User: Which surface of the target does this minibinder cover?

The target is a GCN5-related N-acetyltransferase from Dethiosulfovibrio: MFKNLKDVSEETRLKLLRWRNSPSVASKMLNSKEITLEEHLFWVRRVVQDVTKNILVAFYDDIPVGIISFRGIDIENQHAEWGFYIGEDKYRGRGLGSFMLREIIRIGFCEFKLRRLYTSVLSTNEKAIAMYVRYGFRIEGCWREHLFRDGKPVDIYWMGMLNTEKRADLS

The starting binder, our first incumbent, is: MTEEMRVYERFFDRFYQELIDARASGDRARIRRASRRFSELERGLGFFDYFGPRDAPSAEELEKKAAAI

Model: It covers a target helix carrying E38, E39, F42, W43, R45 and R46, the following loop around D50 and V51, and neighboring strands around S69 and R71. Every structure and outcome here is computed, not measured.

User: Would F38Y+F48Y make the binder better?

Model: Probably not; it looks about unchanged. In the binder's second helix, Y38 trades contact with target T52 for a hydrogen bond to D50. Loop residue 48 loses its packing against target I35, E39 and H40 and only grazes W43. Gain and loss may cancel.

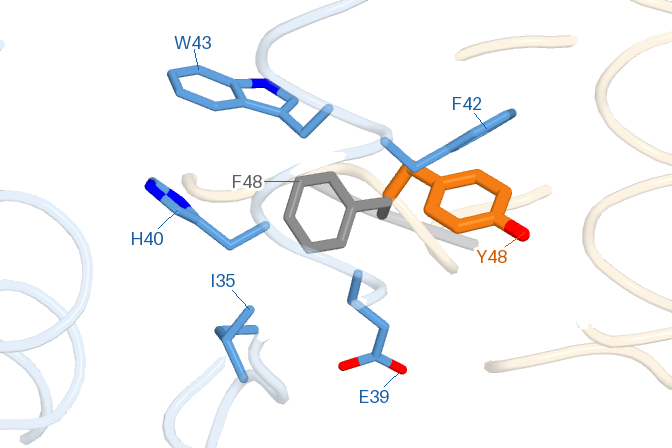
F48Y beside target I35, E39, H40, F42 and W43, with the old side chain gray, the new orange and target residues blue. Dashes in these pictures mark polar contacts in a single prediction; the text counts only contacts that most of the models share.

User: Does E9D+F12L+R54Q represent an improvement?

Model: No, a predicted regression. In the incumbent's first helix, E9 pairs with target R45 and F12 rests against target R46, while loop residue R54 contributes little contact. Shorter side chains may not reach those arginines, but the mutant cannot be placed reliably.

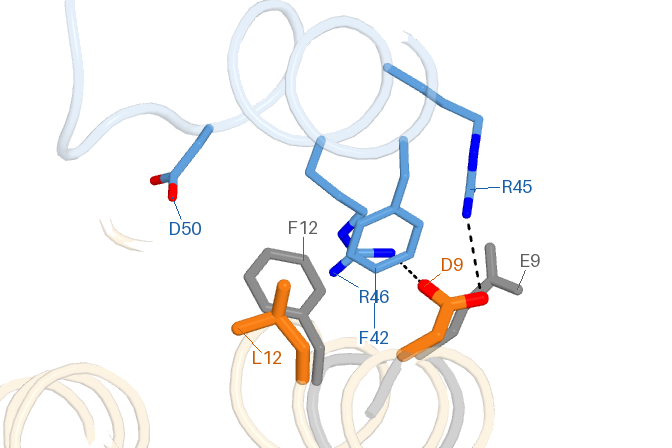
E9D+F12L beside target F42, R45, R46 and D50.

User: I'm worried Y16M+Y50P might wreck binding. Should I be?

Model: No, predicted binding improves greatly, making this the incumbent. In the first helix, M16 gives up tyrosine's hydrogen bonds to the target backbone but still lies against target D50 and V51. In the loop, P50 loses target H40 but keeps W43 and the backbone hydrogen bond to R20. Proline may stiffen the loop usefully, though neither edit is tested alone.

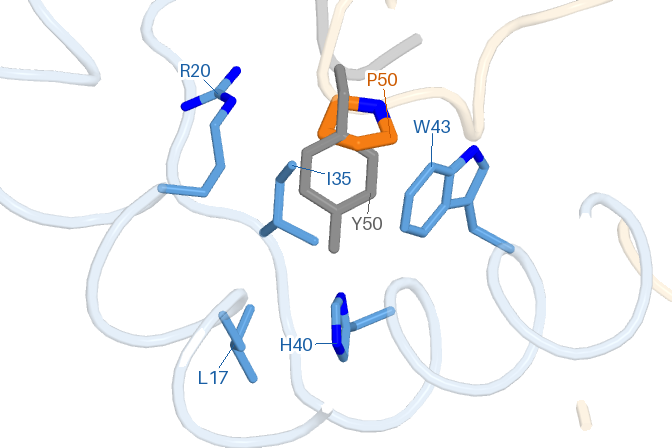
Y50P beside target L17, R20, I35, H40 and W43.

User: Does M16N+F38W bind more tightly than the incumbent?

Model: No, less tightly, by prediction. Binder N16 hydrogen-bonds to the backbone of target Q49 and V51 but loses methionine's packing. Binder W38 keeps its neighbors and adds a hydrogen bond to target T52. The new bonds may not repay the lost nonpolar contact.

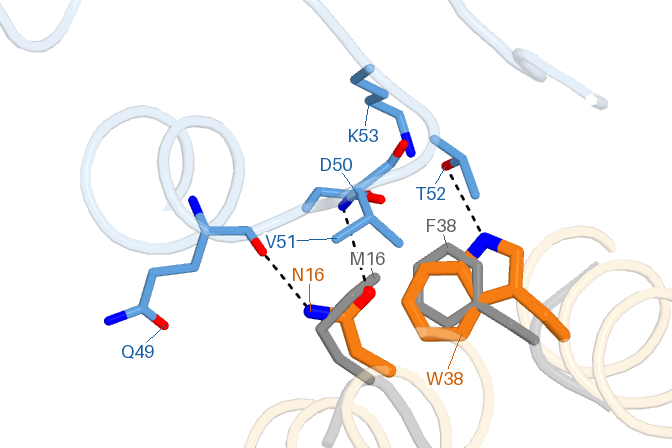
M16N+F38W beside target Q49, D50, V51, T52 and K53.

User: Does M5F+I20R+F51Y raise, lower or preserve binding?

Model: It lowers predicted binding sharply. Binder residue 51 leaves target M29, I67, S69 and Y85 for R20 and W43, and binder P50 loses its bond to target R20. Perhaps the original site cannot accommodate a hydroxyl. The first helix changes too: F5 loses target E39, and the new arginine bonds to target Q49's backbone.

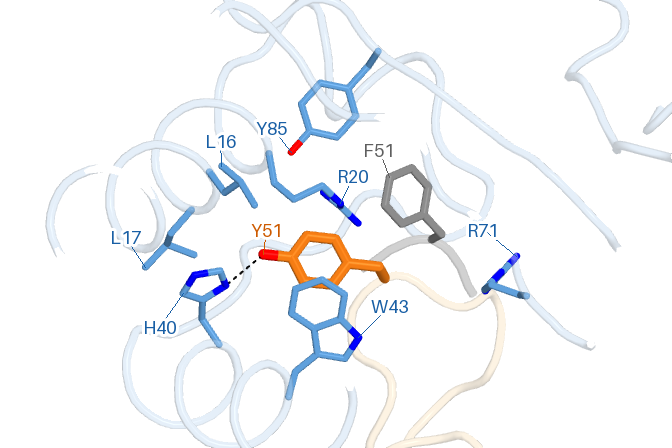
F51Y beside target residues including R20, W43, R71 and Y85.

User: In what direction, if any, would Y8E+F12Q move binding?

Model: Steeply downward, in the prediction. The edits remove first-helix rings that cover target F42, R46 and D50. Losing that cover may be the cause, but there is no dependable structure to inspect.

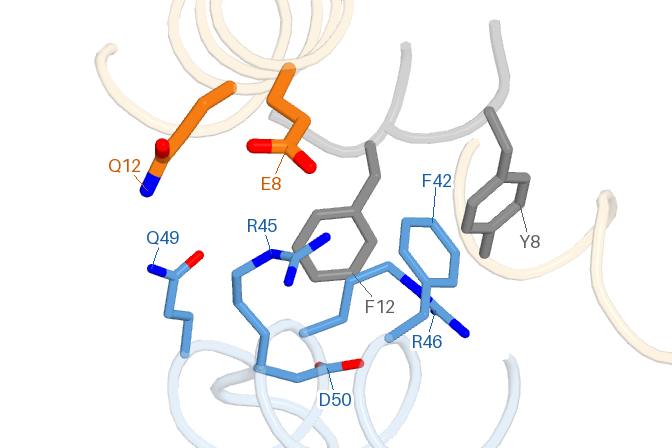
Y8E+F12Q laid onto the earlier pose, beside target F42, R45, R46, Q49 and D50.

User: Would F12E+P53Q make the binder better?

Model: Probably not; it looks much the same. Binder E12 forms a salt bridge with target R46 but sits near the negative D50, so attraction and repulsion may balance. In the binder's loop, Q53 picks up target L30.

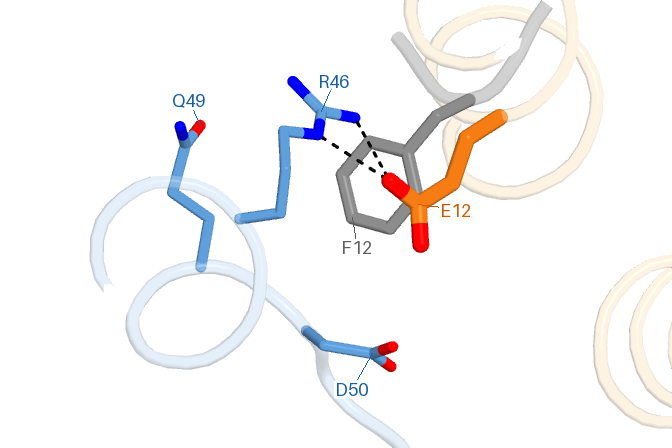
F12E beside target R46, Q49 and D50.

User: Is M5F+P50L an improvement?

Model: No, a computed regression. Binder F5 loses target E38, and binder L50 finds no lasting partner where proline holds target R20 and W43. Leucine probably supports that loop shape poorly, though either edit could be responsible.

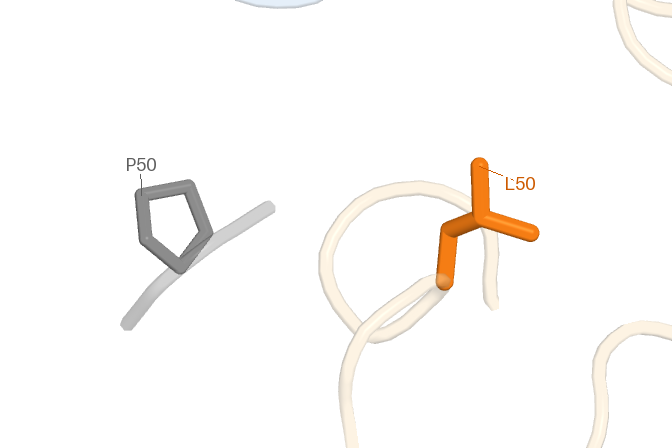
P50L with the old binder laid onto the new pose and no target residue near enough to draw.

User: Should I worry that F12Q+F38Y+P53N might wreck binding?

Model: No, it is expected to enhance binding, and it becomes the incumbent. Binder Q12 replaces ring packing with hydrogen bonds to target R46 and D50; a neutral amide can accept from one and donate to the other. Binder Y38 also bonds to target D50, binder N53 meets target L30, and the unedited binder D13 pairs with target R46. No single edit can claim the gain.

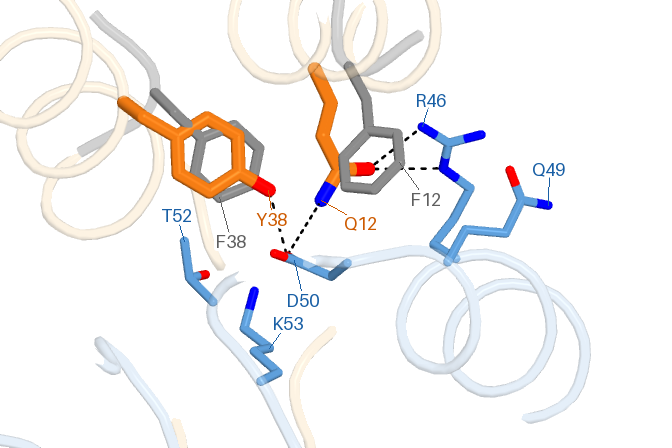
F12Q+F38Y beside target R46, Q49, D50, T52 and K53.

User: Does Y8H+Q12F bind more tightly than the incumbent?

Model: No, far less tightly, as modelled. Binder H8 still touches target F42, while binder F12 lies against target R46, Q49 and D50 without glutamine's hydrogen bonds. Losing those bonds is a plausible cost, as is the smaller ring at position 8.

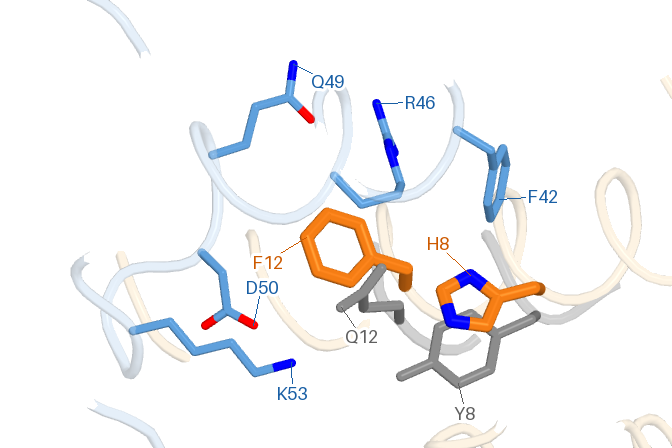
Y8H+Q12F beside target F42, R46, Q49, D50 and K53.

User: Does Y8H+G52I raise, lower or preserve binding?

Model: It lowers predicted binding greatly. The incumbent's Y8 rests on target F42, and its loop residue G52 only skims target L30, N31 and R71. Branched isoleucine could strain the loop, but the mutant's placement is too uncertain to tell.

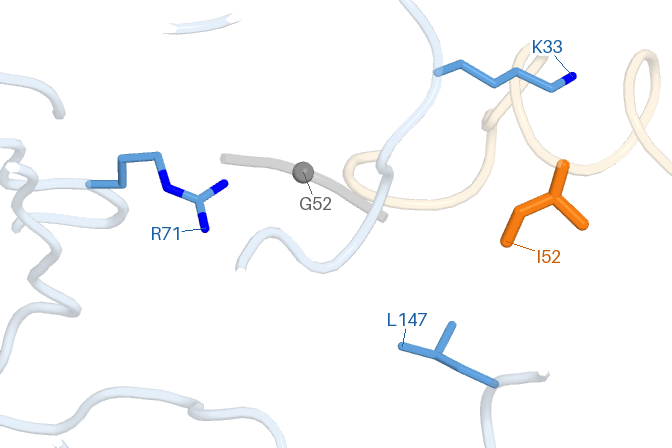
G52I laid onto the earlier pose, beside target K33, R71 and L147.

User: Which way, if any, would E42D+F48Y move binding?

Model: Upward, by prediction, so both edits join the incumbent. In the second helix, D42 keeps the salt bridge to target K53 and remains near D50. Binder Y48 gains a hydrogen bond to target E39, while binder F47 takes over its contact with target F42. The earlier F48Y mutant lacks that bond, suggesting that the hydroxyl's value depends on its surroundings.

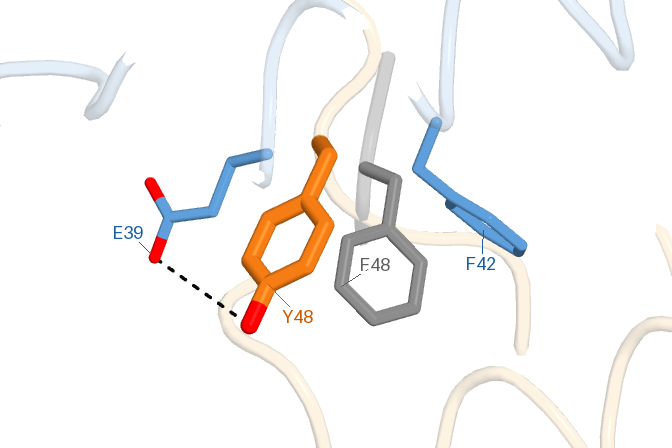
F48Y beside target E39 and F42.

User: Would Y8H+G52I make this incumbent better?

Model: Probably not; it looks worse. Binder H8 retains target F42, and binder I52 reaches target R71. However, binder Y48 and F51 lose their hydrogen bonds to target E39 and R71, respectively, suggesting that the added bulk shifts the loop.

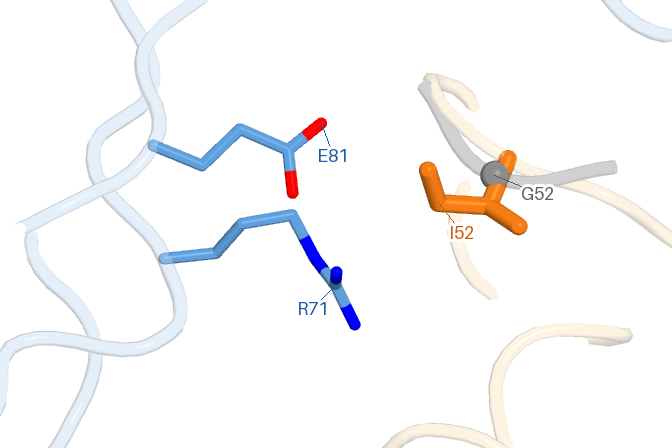
G52I beside target R71 and E81.

User: Does Q12F+K65V represent an improvement?

Model: No, a large predicted regression. Binder F12 again replaces hydrogen bonds to target R46 and D50 with packing, and binder Y48 loses its bond to target E39. Position 65, in the binder's third helix, has no stable target contact either way. Q12F is the likelier cause, although valine could destabilize that helix.

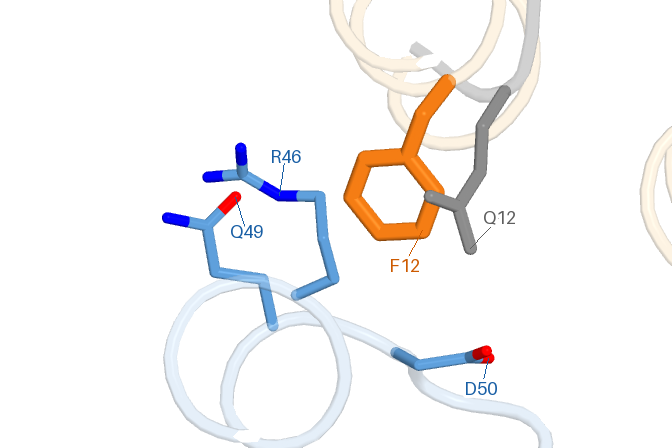
Q12F beside target R46, Q49 and D50.

User: I'm worried about E9Q+D13L. Should I be?

Model: Yes, binding is predicted to worsen. Removing both first-helix acids removes their salt bridges to target R45 and R46, and the replacements scarcely reach the target. This positive patch appears to favor negative partners.

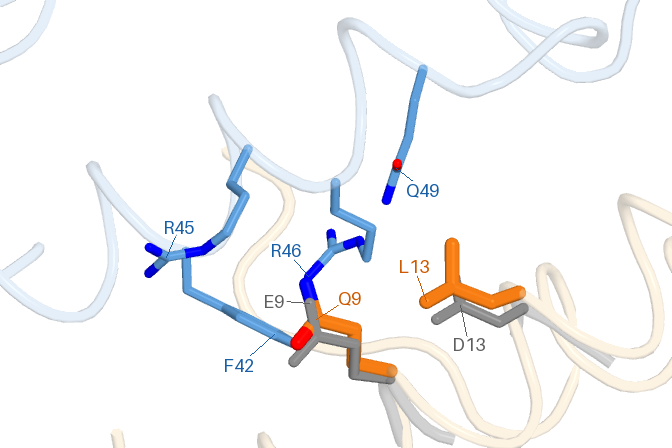
E9Q+D13L beside target F42, R45, R46 and Q49.

User: Does D13L+Y48F bind more tightly than the incumbent?

Model: No, its computed binding is weaker. Binder L13 touches target R46 without a salt bridge, and binder F48 touches target E39 and F42 without a hydrogen bond. Nonpolar contact seems a poor substitute beside these charges.

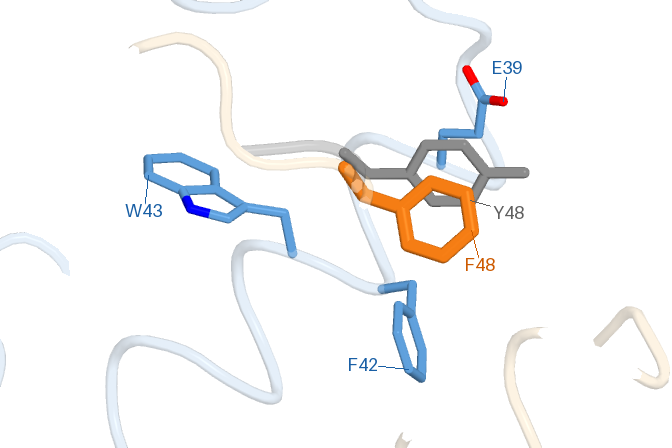
Y48F beside target E39, F42 and W43.

User: Does M5Q+I31V raise, lower or preserve binding?

Model: It lowers modelled binding. Binder Q5 hydrogen-bonds to target E38 and keeps F42, but loses methionine's packing along E38 and E39. In the second helix, V31 still meets target E76. The lost packing may matter, as may several hydrogen bonds lost from the binder's loop.

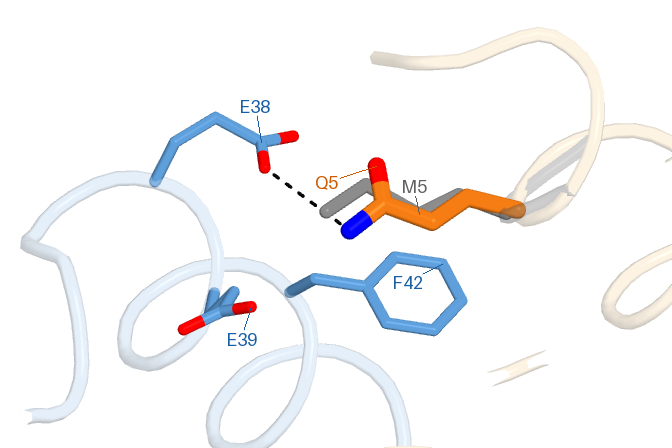
M5Q beside target E38, E39 and F42.

User: In what direction, if any, would M5Y+N53I move binding?

Model: Downward, by prediction. Binder Y5 gains a hydrogen bond to target E39 while binder Y48 loses its own, so the tyrosines may compete. Binder I53 keeps the contact with target L30.

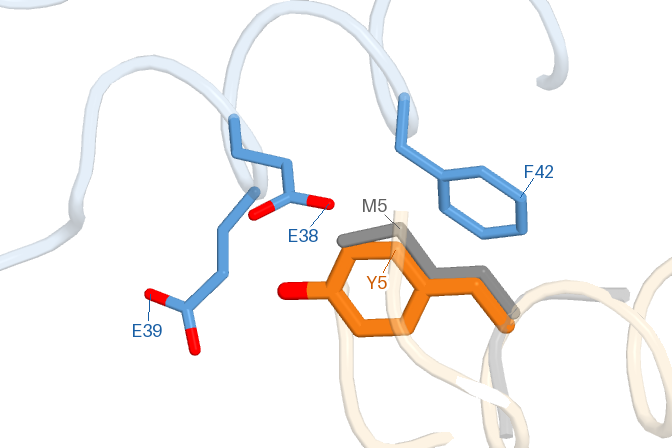
M5Y beside target E38, E39 and F42.

User: Would M5W+R23L make the binder better?

Model: Probably not; it looks far worse. In the first helix, L23 loses arginine's salt bridge to target E76 and its contact with I75. Binder W5 keeps methionine's partners, but its bulk may disturb binder Y48, which loses its bond to target E39.

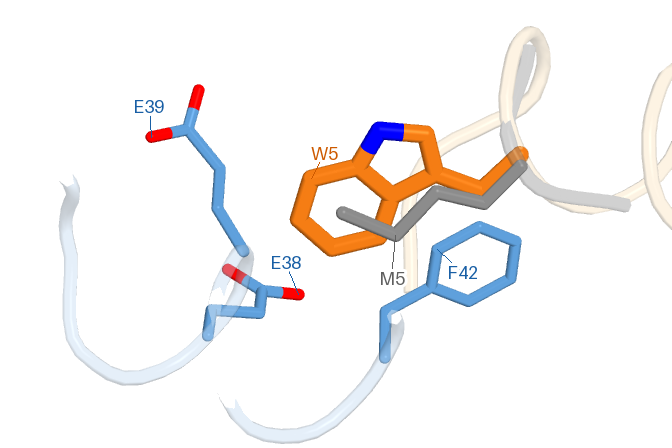
M5W beside target E38, E39 and F42.

User: Which design comes out best?

Model: The incumbent carrying F12Q+Y16M+F38Y+E42D+F48Y+Y50P+P53N, which has a confidently modelled interface and is predicted to bind far better than the start.

Its sequence is: MTEEMRVYERFQDRFMQELIDARASGDRARIRRASRRYSELDRGLGFYDPFGNRDAPSAEELEKKAAAI

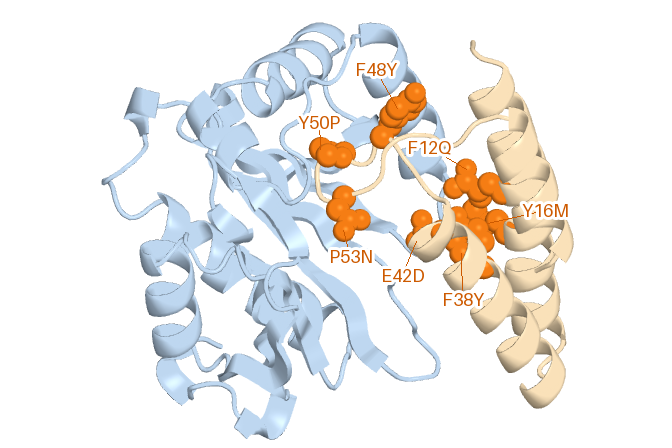
The final complex, with the target pale blue, the binder pale orange and side chains that differ from the start as orange spheres.

User: What does this target want from a binder?

Model: The predictions favor matched polar partners for its charges: binder acids at 9 and 13 for target R45 and R46, glutamine at 12 between target R46 and D50, and tyrosines at 38 and 48 for target D50 and E39. Binder R23 and D42 pair with target E76 and K53.

For packing, they favor binder M5 and Y8 on target F42, and binder M16 and I20 on target V51. In the binder's loop, they favor P50 against target R20 and W43, F51 against target M29 and Y85, and glycine at 52.

They disfavor rings or glutamine at binder position 5, replacing binder Y8, restoring phenylalanine at 12, enlarging 51 or 52, and removing the salt bridges. Every mutant combines edits, so these preferences for individual positions remain inferences.